# Substitutions in a nanobody against a Caldivirga sterol-binding domain protein

The target is a sterol-binding domain protein from Caldivirga, and the binder is a nanobody. All complexes described here are models, and all binding outcomes are predictions drawn from them.

Target sequence: MDLRYLSMSTSNDPYALIEAKVKEAEKLLSNVKGVKVFQFKGNDYEPFYVMVNNGSLTINKGIHSNPTLTIQVSGDVLAKLLNGQMDPVQAYLSGLIRLSGDLMEAMTLVSLITH

Starting nanobody: QVQLQESGGGLEQPGGSLRLSCATSGVISSIGFVGWYRQAPGKQRELVATFFANGYTRYADFVEGRFTISRDNAKNTVYLQMNGLRPEDTAVYYCHALKFDNERNSSTQYWGQGTQVTVSS

The predicted pose of the binder on its target:
Amino acid sequence: MDLRYLSMSTSNDPYALIEAKVKEAEKLLSNVKGVKVFQFKGNDYEPFYVMVNNGSLTINKGIHSNPTLTIQVSGDVLAKLLNGQMDPVQAYLSGLIRLSGDLMEAMTLVSLITH
Amino acid sequence: QVQLQESGGGLEQPGGSLRLSCATSGVISSIGFVGWYRQAPGKQRELVATFFANGYTRYADFVEGRFTISRDNAKNTVYLQMNGLRPEDTAVYYCHALKFDNERNSSTQYWGQGTQVTVSS
Repeated sequence: MDLRYLSMSTSNDPYALIEAKVKEAEKLLSNVKGVKVFQFKGNDYEPFYVMVNNGSLTINKGIHSNPTLTIQVSGDVLAKLLNGQMDPVQAYLSGLIRLSGDLMEAMTLVSLITH
Repeated sequence: QVQLQESGGGLEQPGGSLRLSCATSGVISSIGFVGWYRQAPGKQRELVATFFANGYTRYADFVEGRFTISRDNAKNTVYLQMNGLRPEDTAVYYCHALKFDNERNSSTQYWGQGTQVTVSS
């Protein structure tokens, strides 16, 4: 990975945007017990997943073999959500976000990281 | 399956207050997300506030700290306390619930019939 691209495109790169938002929300995730795996997929970016291990998180490129949750969303929609330009509940109801696994937990995570 | 009934709307002066109630026909803590939307004449319906299952709340930017959403599990009721009312808050306010079914990987929306809020100018 070229670090120049990370610093130049943080507002539009789904991985970089998620990394910034999830790390900001780490305090809110500190009460999570055990291991959770949040898989992000879209047609226009390299898939990545966030692992939460007893409140500590890592962000990894690729597809996890057994995610707790999967969030399917395009890079454009994800950027709008993360920048506060789109309501996550409305995006879900419109079919712009597709979820699998524990749907309540998934929508709660999406809502936390999009504020 | 879930029925929602709003109440508490009415006519108020600018700067006044109203408390909207949304009674649910089921156990409210088992309903996923419960919230309030509003629709003014000729406008699209817009989100006002959401109460999440984990206790978090979210508000539209136009609320500007004036409204508070809350939940009473014993009464199966969600409230919207509306303070500092303005003429632009005039709208029909709708209660909305989003219930998830993890086994079917699906969700269902429920809407109330709405309650009118009118703020004089």

Residues are numbered sequentially along each chain, not by an antibody scheme.

The starting nanobody lies against a largely hydrophobic, helical surface. In CDR1, Phe33 rests on target Val89 and Met107. In CDR2, Phe52 meets target Ser111, and Arg58 forms a salt bridge with target Asp87. In CDR3, Leu98 covers target Tyr92 and Leu93, while Phe100 sits among target Tyr92, Leu103, Met104 and Met107.

Each design is compared with the template, the best sequence so far. Substitutions carry forward only when a design becomes the template.

## F52T/A53K/N105P

F52T/A53K/N105P is classified as strongly affinity-reducing in the prediction. The original binder residues touch target Ser111, Met104 and Ser100, respectively. The variant has no reliable pose, so the lost ring, added charge and stiffened CDR3 all remain possible causes.

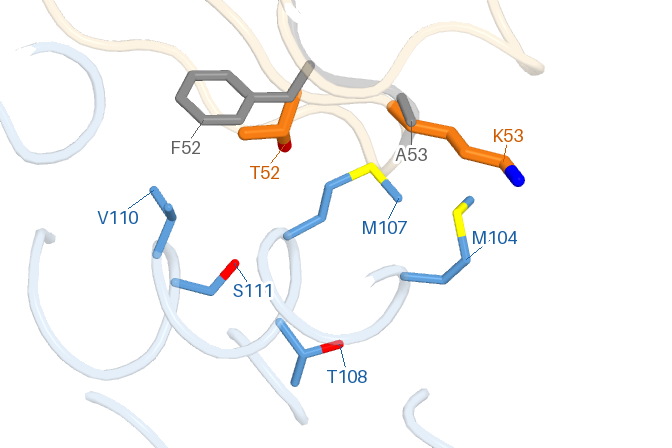
F52T and A53K near target Met104, Met107 and Ser111, with old side chains gray, new ones orange and target residues blue. The close-ups each come from a single predicted structure, whose polar contacts are dashed; the text counts only contacts that most of the models share.

## S30D

Introduced into the template, S30D produces essentially no change in predicted binding. Neither serine nor aspartate at this CDR1 position makes a lasting target contact, so the charge apparently has little to act on.

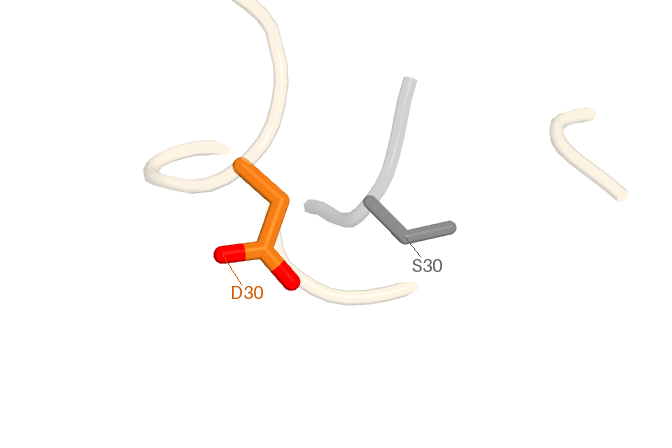
S30D, with no target residue near enough to draw.

## S30A/F33Y/F52H

Versus the template, S30A/F33Y/F52H is predicted to be the stronger binder, and it becomes the new template. Binder Tyr33 keeps the packing on target Val89 and Met107 and adds hydrogen bonds to target Ser111 and the backbone of Met107 and Thr108. Binder His52 also bonds to target Ser111, while Ala30 grazes target Met104. Polar groups on rings may help by combining packing with hydrogen bonding, but no substitution is isolated.

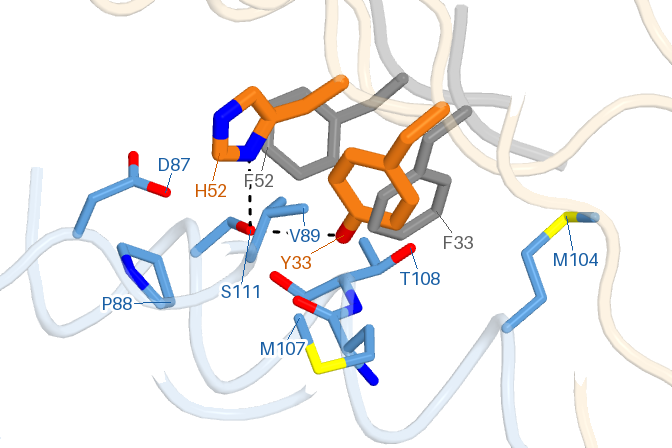
F33Y and F52H beside target Val89, Met107, Thr108 and Ser111.

## N54D

Compared with the template, the binder carrying N54D shows about the same predicted affinity. Binder Asn54 lies against target Thr108, whereas aspartate only brushes Thr108 and Leu112, and binder Tyr56 leaves target Leu112. These contacts seem to contribute little in this pose.

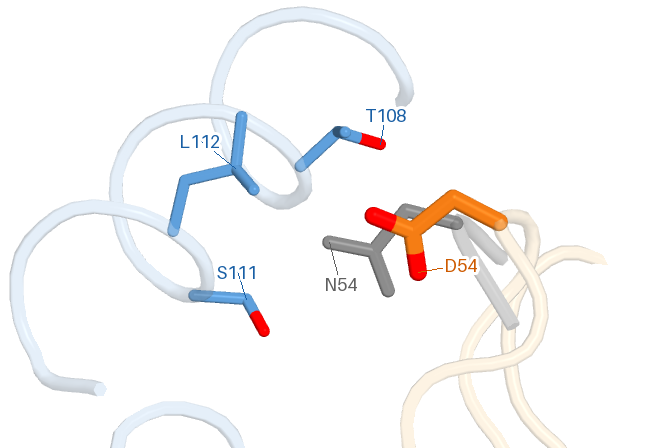
N54D beside target Thr108, Ser111 and Leu112.

## A30V/L98F

The A30V/L98F variant's modeled engagement with the target weakens. Binder Phe98 adds target Val89 to the leucine's partners, Tyr92 and Leu93, while Val30 scarcely reaches target Met107. Binder Thr50 and His52 gain hydrogen bonds to target Asp87, but Tyr33 loses its Met107 packing and both backbone bonds. Added bulk may gain contacts in one place at the cost of fit in another.

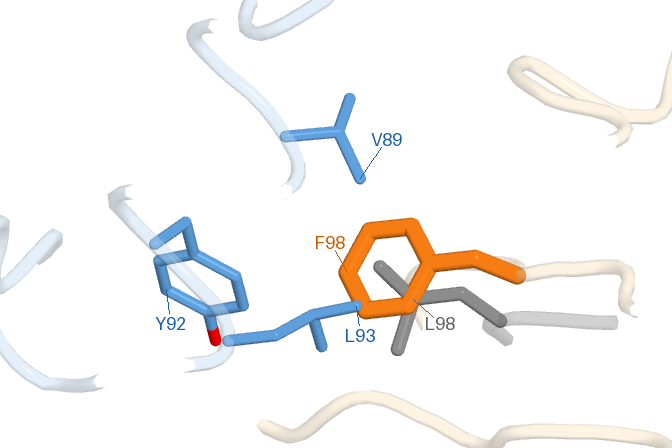
L98F against target Val89, Tyr92 and Leu93.

## L98Y/S106T

The predicted interface of L98Y/S106T is far worse than the template's, with no dependable pose. Binder Ser106 makes only glancing contacts, whereas Leu98 lies directly on target Tyr92 and Leu93. Both aromatic replacements of Leu98 accompany losses, suggesting limited room, although neither is tested alone.

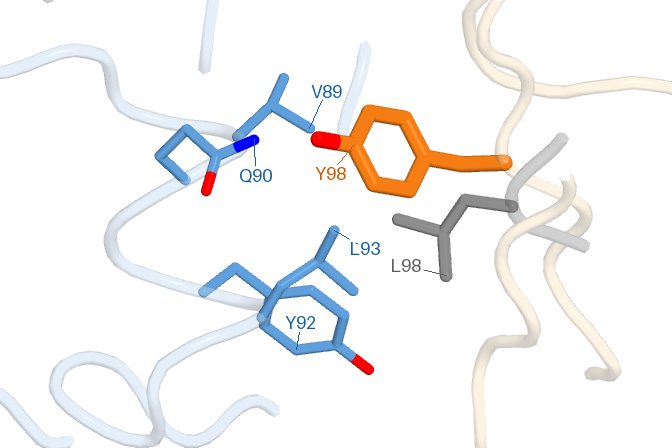
L98Y near target Val89, Gln90, Tyr92 and Leu93.

## Y56A/N102I/Q109V

Y56A/N102I/Q109V is predicted to be strongly affinity-reducing and yields no settled complex. In the template, binder Tyr56 and Gln109 rest on target Leu112 and Leu93, and binder Asn102 hydrogen-bonds to target Asp102 and the Leu103 backbone. Isoleucine's side chain cannot form those bonds, which is one plausible cost among three changes.

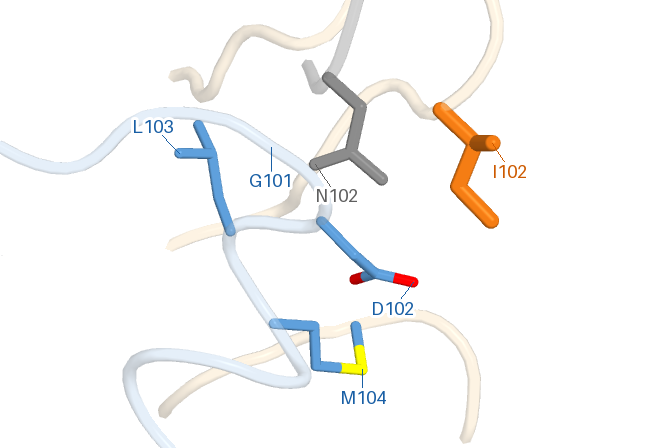
N102I, overlaid on the template's pose, near target Asp102 and Leu103.

## F100K

Introduced into the template, F100K produces a large loss in predicted binding and leaves the pose uncertain. Binder Phe100 sits among target Tyr92, Leu103, Met104 and Met107. Lysine probably fails because it replaces a broad nonpolar ring with a charge that is costly to bury.

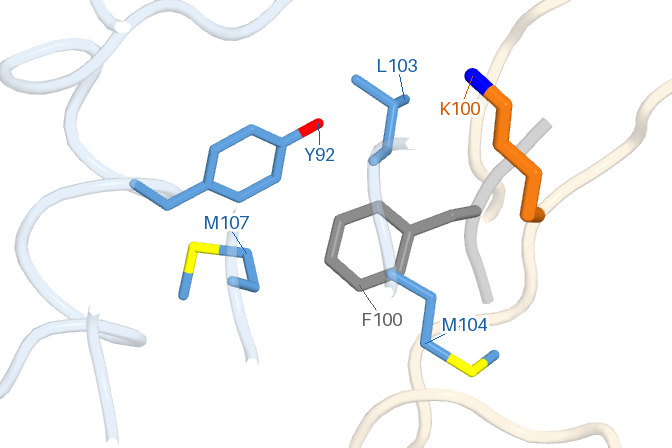
F100K, overlaid on the template's pose, among target Tyr92, Leu103, Met104 and Met107.

## Y33I

Versus the template, Y33I is expected to bind about equally well. Isoleucine retains the packing on target Val89 and Met107 but gives up all the tyrosine's hydrogen bonds. Nearby contacts rearrange, with binder His52 reaching target Met107 and Val110. The hydroxyl therefore appears dispensable, perhaps because neighbors compensate.

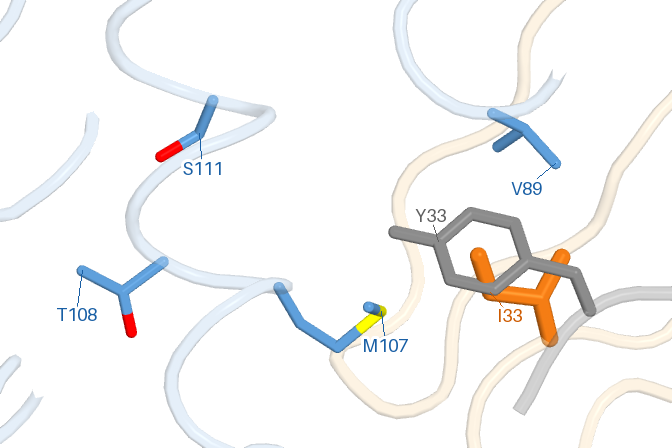
Y33I beside target Val89, Met107, Thr108 and Ser111.

## Y33K/R58Q/D101E

Compared with the template, the binder carrying Y33K/R58Q/D101E shows a steep loss of predicted affinity and cannot be placed reliably. Binder Lys33 brings charge to a hydrophobic site, and Gln58 cannot keep the arginine's salt bridge with target Asp87. Either could matter. The third position, binder Asp101, only skims target Leu103 in the template.

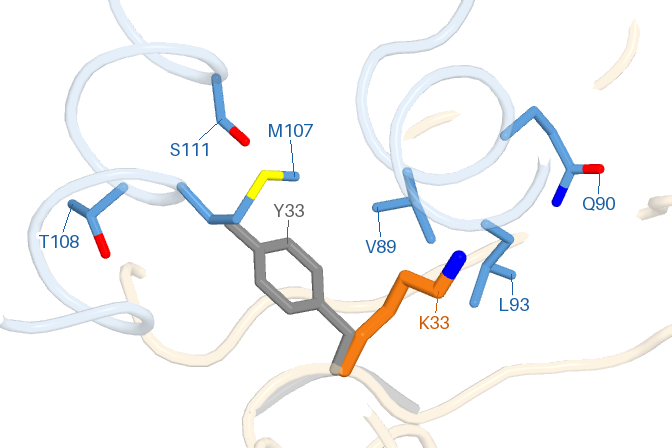
Y33K, overlaid on the template's pose, near target Val89, Met107 and Ser111.

## N54A/Q109L

The N54A/Q109L variant's modeled engagement fades sharply. Packing of binder positions 54 and 109 on target Thr108 and Leu93, respectively, dwindles to slight contact. Binder Tyr33 also loses a backbone hydrogen bond, and Ala53 leaves target Met104. These small changes do not fully explain so large a drop.

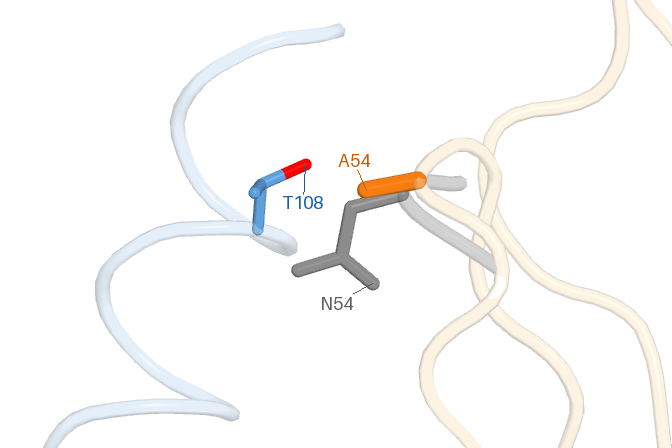
N54A beside target Thr108, with the old binder overlaid on the new pose.

## Y33F/H52Y

The predicted interface of Y33F/H52Y is far better than the template's, and this design takes its place. The pose shifts. Where binder His52 met target Ser111, Tyr52 hydrogen-bonds to target Asp87 and packs against it and Pro88, Val89, Val110 and Thr114. The restored binder Phe33 gives up the hydrogen bonds but adds target Val110 to Val89 and Met107. Binder Asn54 moves from target Thr108 to Val110 and Ser111. The two rings plausibly cover this nonpolar patch more completely, though their contributions are not separated.

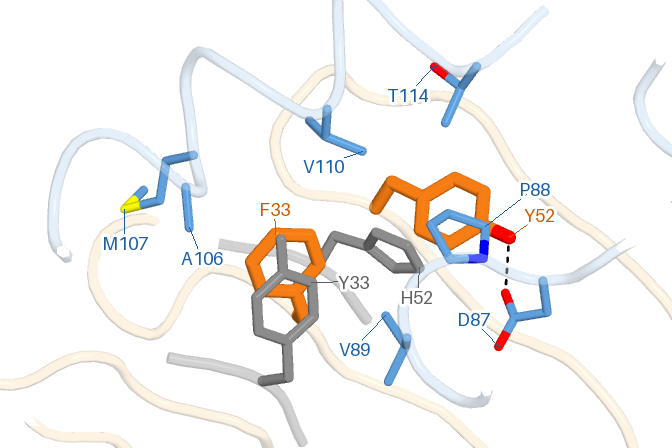
Y33F and H52Y among target Asp87, Pro88, Val89, Met107, Val110 and Thr114.

## Y52F/F100I/S107Y

Y52F/F100I/S107Y is classified as strongly affinity-reducing in the prediction, with no credible pose. It removes the binder hydroxyl that bonds to target Asp87, shrinks the Phe100 anchor, and puts a large ring where binder Ser107 bonds to target Tyr92. Any of these could be responsible.

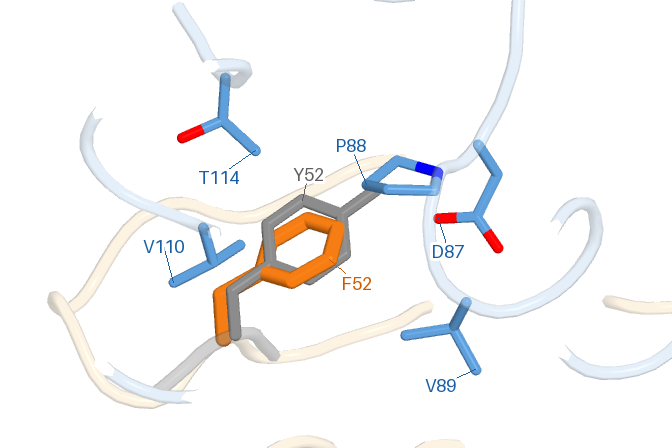
Y52F, overlaid on the template's pose, near target Asp87, Pro88 and Val110.

## S107G

Introduced into the template, S107G produces a gain in predicted binding and is carried forward. Serine packs against and hydrogen-bonds to target Tyr92, whereas glycine bonds to it through the backbone. Binder Asn102 gains hydrogen bonds to target Asp102 and the Leu103 backbone, while a few other contacts lapse. Removing the side chain may let CDR3 settle more favorably.

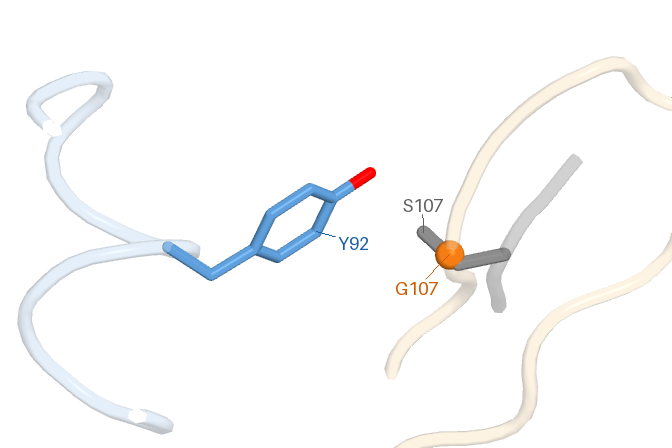
S107G next to target Tyr92.

## S29Q/A53Y/G107D

Versus the template, S29Q/A53Y/G107D is predicted to be a much weaker binder. Binder Gln29 loses the serine's faint contact with target Met107, Tyr53 touches Met107 just as alanine does, and Asp107 packs against and bonds to target Tyr92. Binder Asn54 and Tyr56 lose target Val110 and Leu28, respectively, suggesting that the larger side chains unseat CDR2.

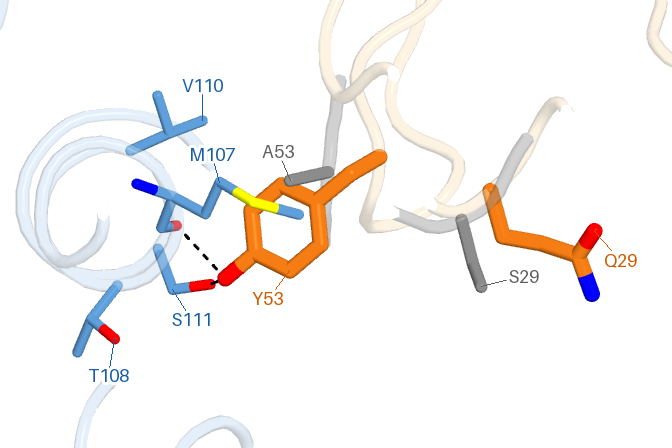
A53Y and S29Q near target Met107, Thr108, Val110 and Ser111.

## N54S

Compared with the template, the binder carrying N54S shows a large loss of predicted affinity. Binder Asn54 rests on target Val110 and hydrogen-bonds to target Ser111 and Thr114, whereas serine only meets target Leu112. Binder Phe33 and Tyr52 also lose Val110. Position 54 accepted aspartate in the earlier pose, but here the asparagine's reach and hydrogen bonds seem to hold its neighbors in place.

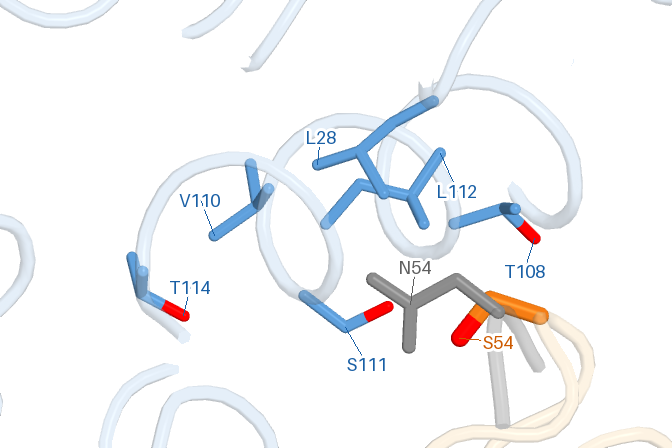
N54S near target Val110, Ser111, Leu112 and Thr114.

## N102I/N105I

The N102I/N105I variant's modeled engagement falls steeply, and no clear pose emerges. Binder Asn105 hardly reaches target Leu103, but Asn102 bonds to its backbone and to target Asp102. Both designs containing N102I fare poorly, consistent with a need for polarity here, although each carries other substitutions.

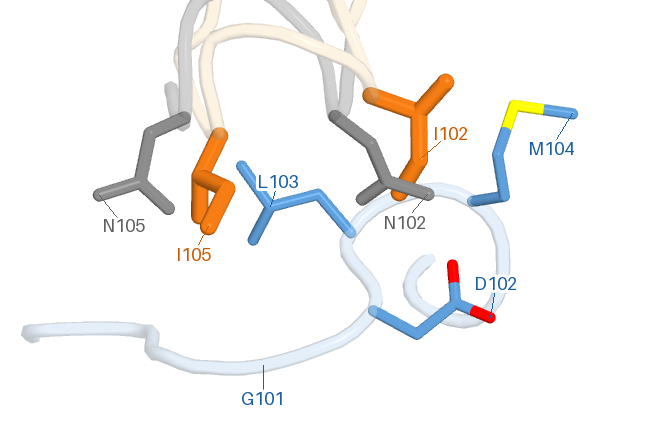
N102I and N105I, overlaid on the template's pose, near target Asp102 and Leu103.

## F33L/G107R

The predicted interface of F33L/G107R is far worse than the template's. Binder Leu33 keeps target Met107 but loses Val89 and Val110, and Arg107 trades the backbone hydrogen bond for packing on target Tyr92 and Leu93. The pose shifts, pulling binder Tyr52 from target Asp87, Pro88 and Val110. Since isoleucine was tolerated at position 33 earlier, losing the ring need not be the cause.

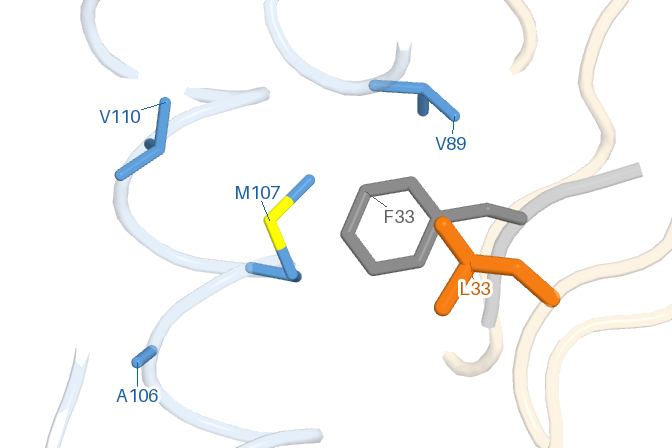
F33L near target Val89, Ala106, Met107 and Val110.

## What the predictions favor

The best design overall is the one produced by S107G. It differs from the start by S30A/F52Y/S107G and is predicted to bind far better, with a confidently modeled interface.

Final nanobody: QVQLQESGGGLEQPGGSLRLSCATSGVISAIGFVGWYRQAPGKQRELVATFYANGYTRYADFVEGRFTISRDNAKNTVYLQMNGLRPEDTAVYYCHALKFDNERNSGTQYWGQGTQVTVSS

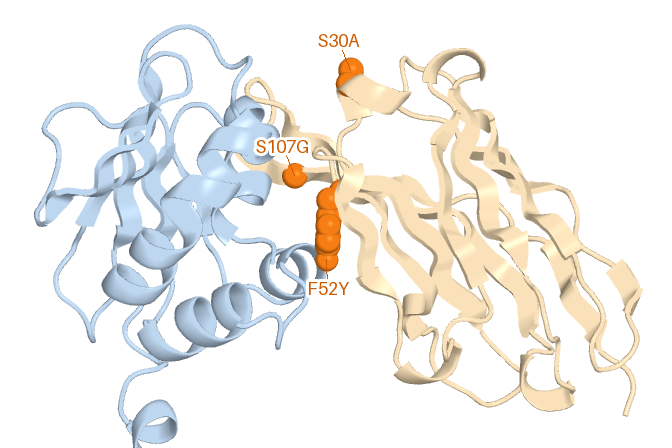
The final complex, with the target pale blue, the binder pale orange and side chains that differ from the start as orange spheres.

The predictions favor a hydrophobic center. Binder Phe33 covers target Val89, Met107 and Val110, Leu98 covers target Val89, Tyr92 and Leu93, and Phe100 lies among target Tyr92, Leu99, Leu103 and Ala106. Binder position 52 suits tyrosine, whose ring extends this packing while its hydroxyl can reach target Asp87.

Around that center, the models favor well-placed hydrogen bonds: binder Asn54 to target Ser111 and Thr114, binder Asn102 to target Asp102 and the Leu103 backbone, and the backbone of a compact binder Gly107 to target Tyr92.

The clearest changes to avoid, each tested alone, are lysine at binder position 100 and serine at 54. Combined substitutions also caution against charge at 33, aromatic rings at 98, a nonpolar residue at 102 and added bulk at 53 or 107.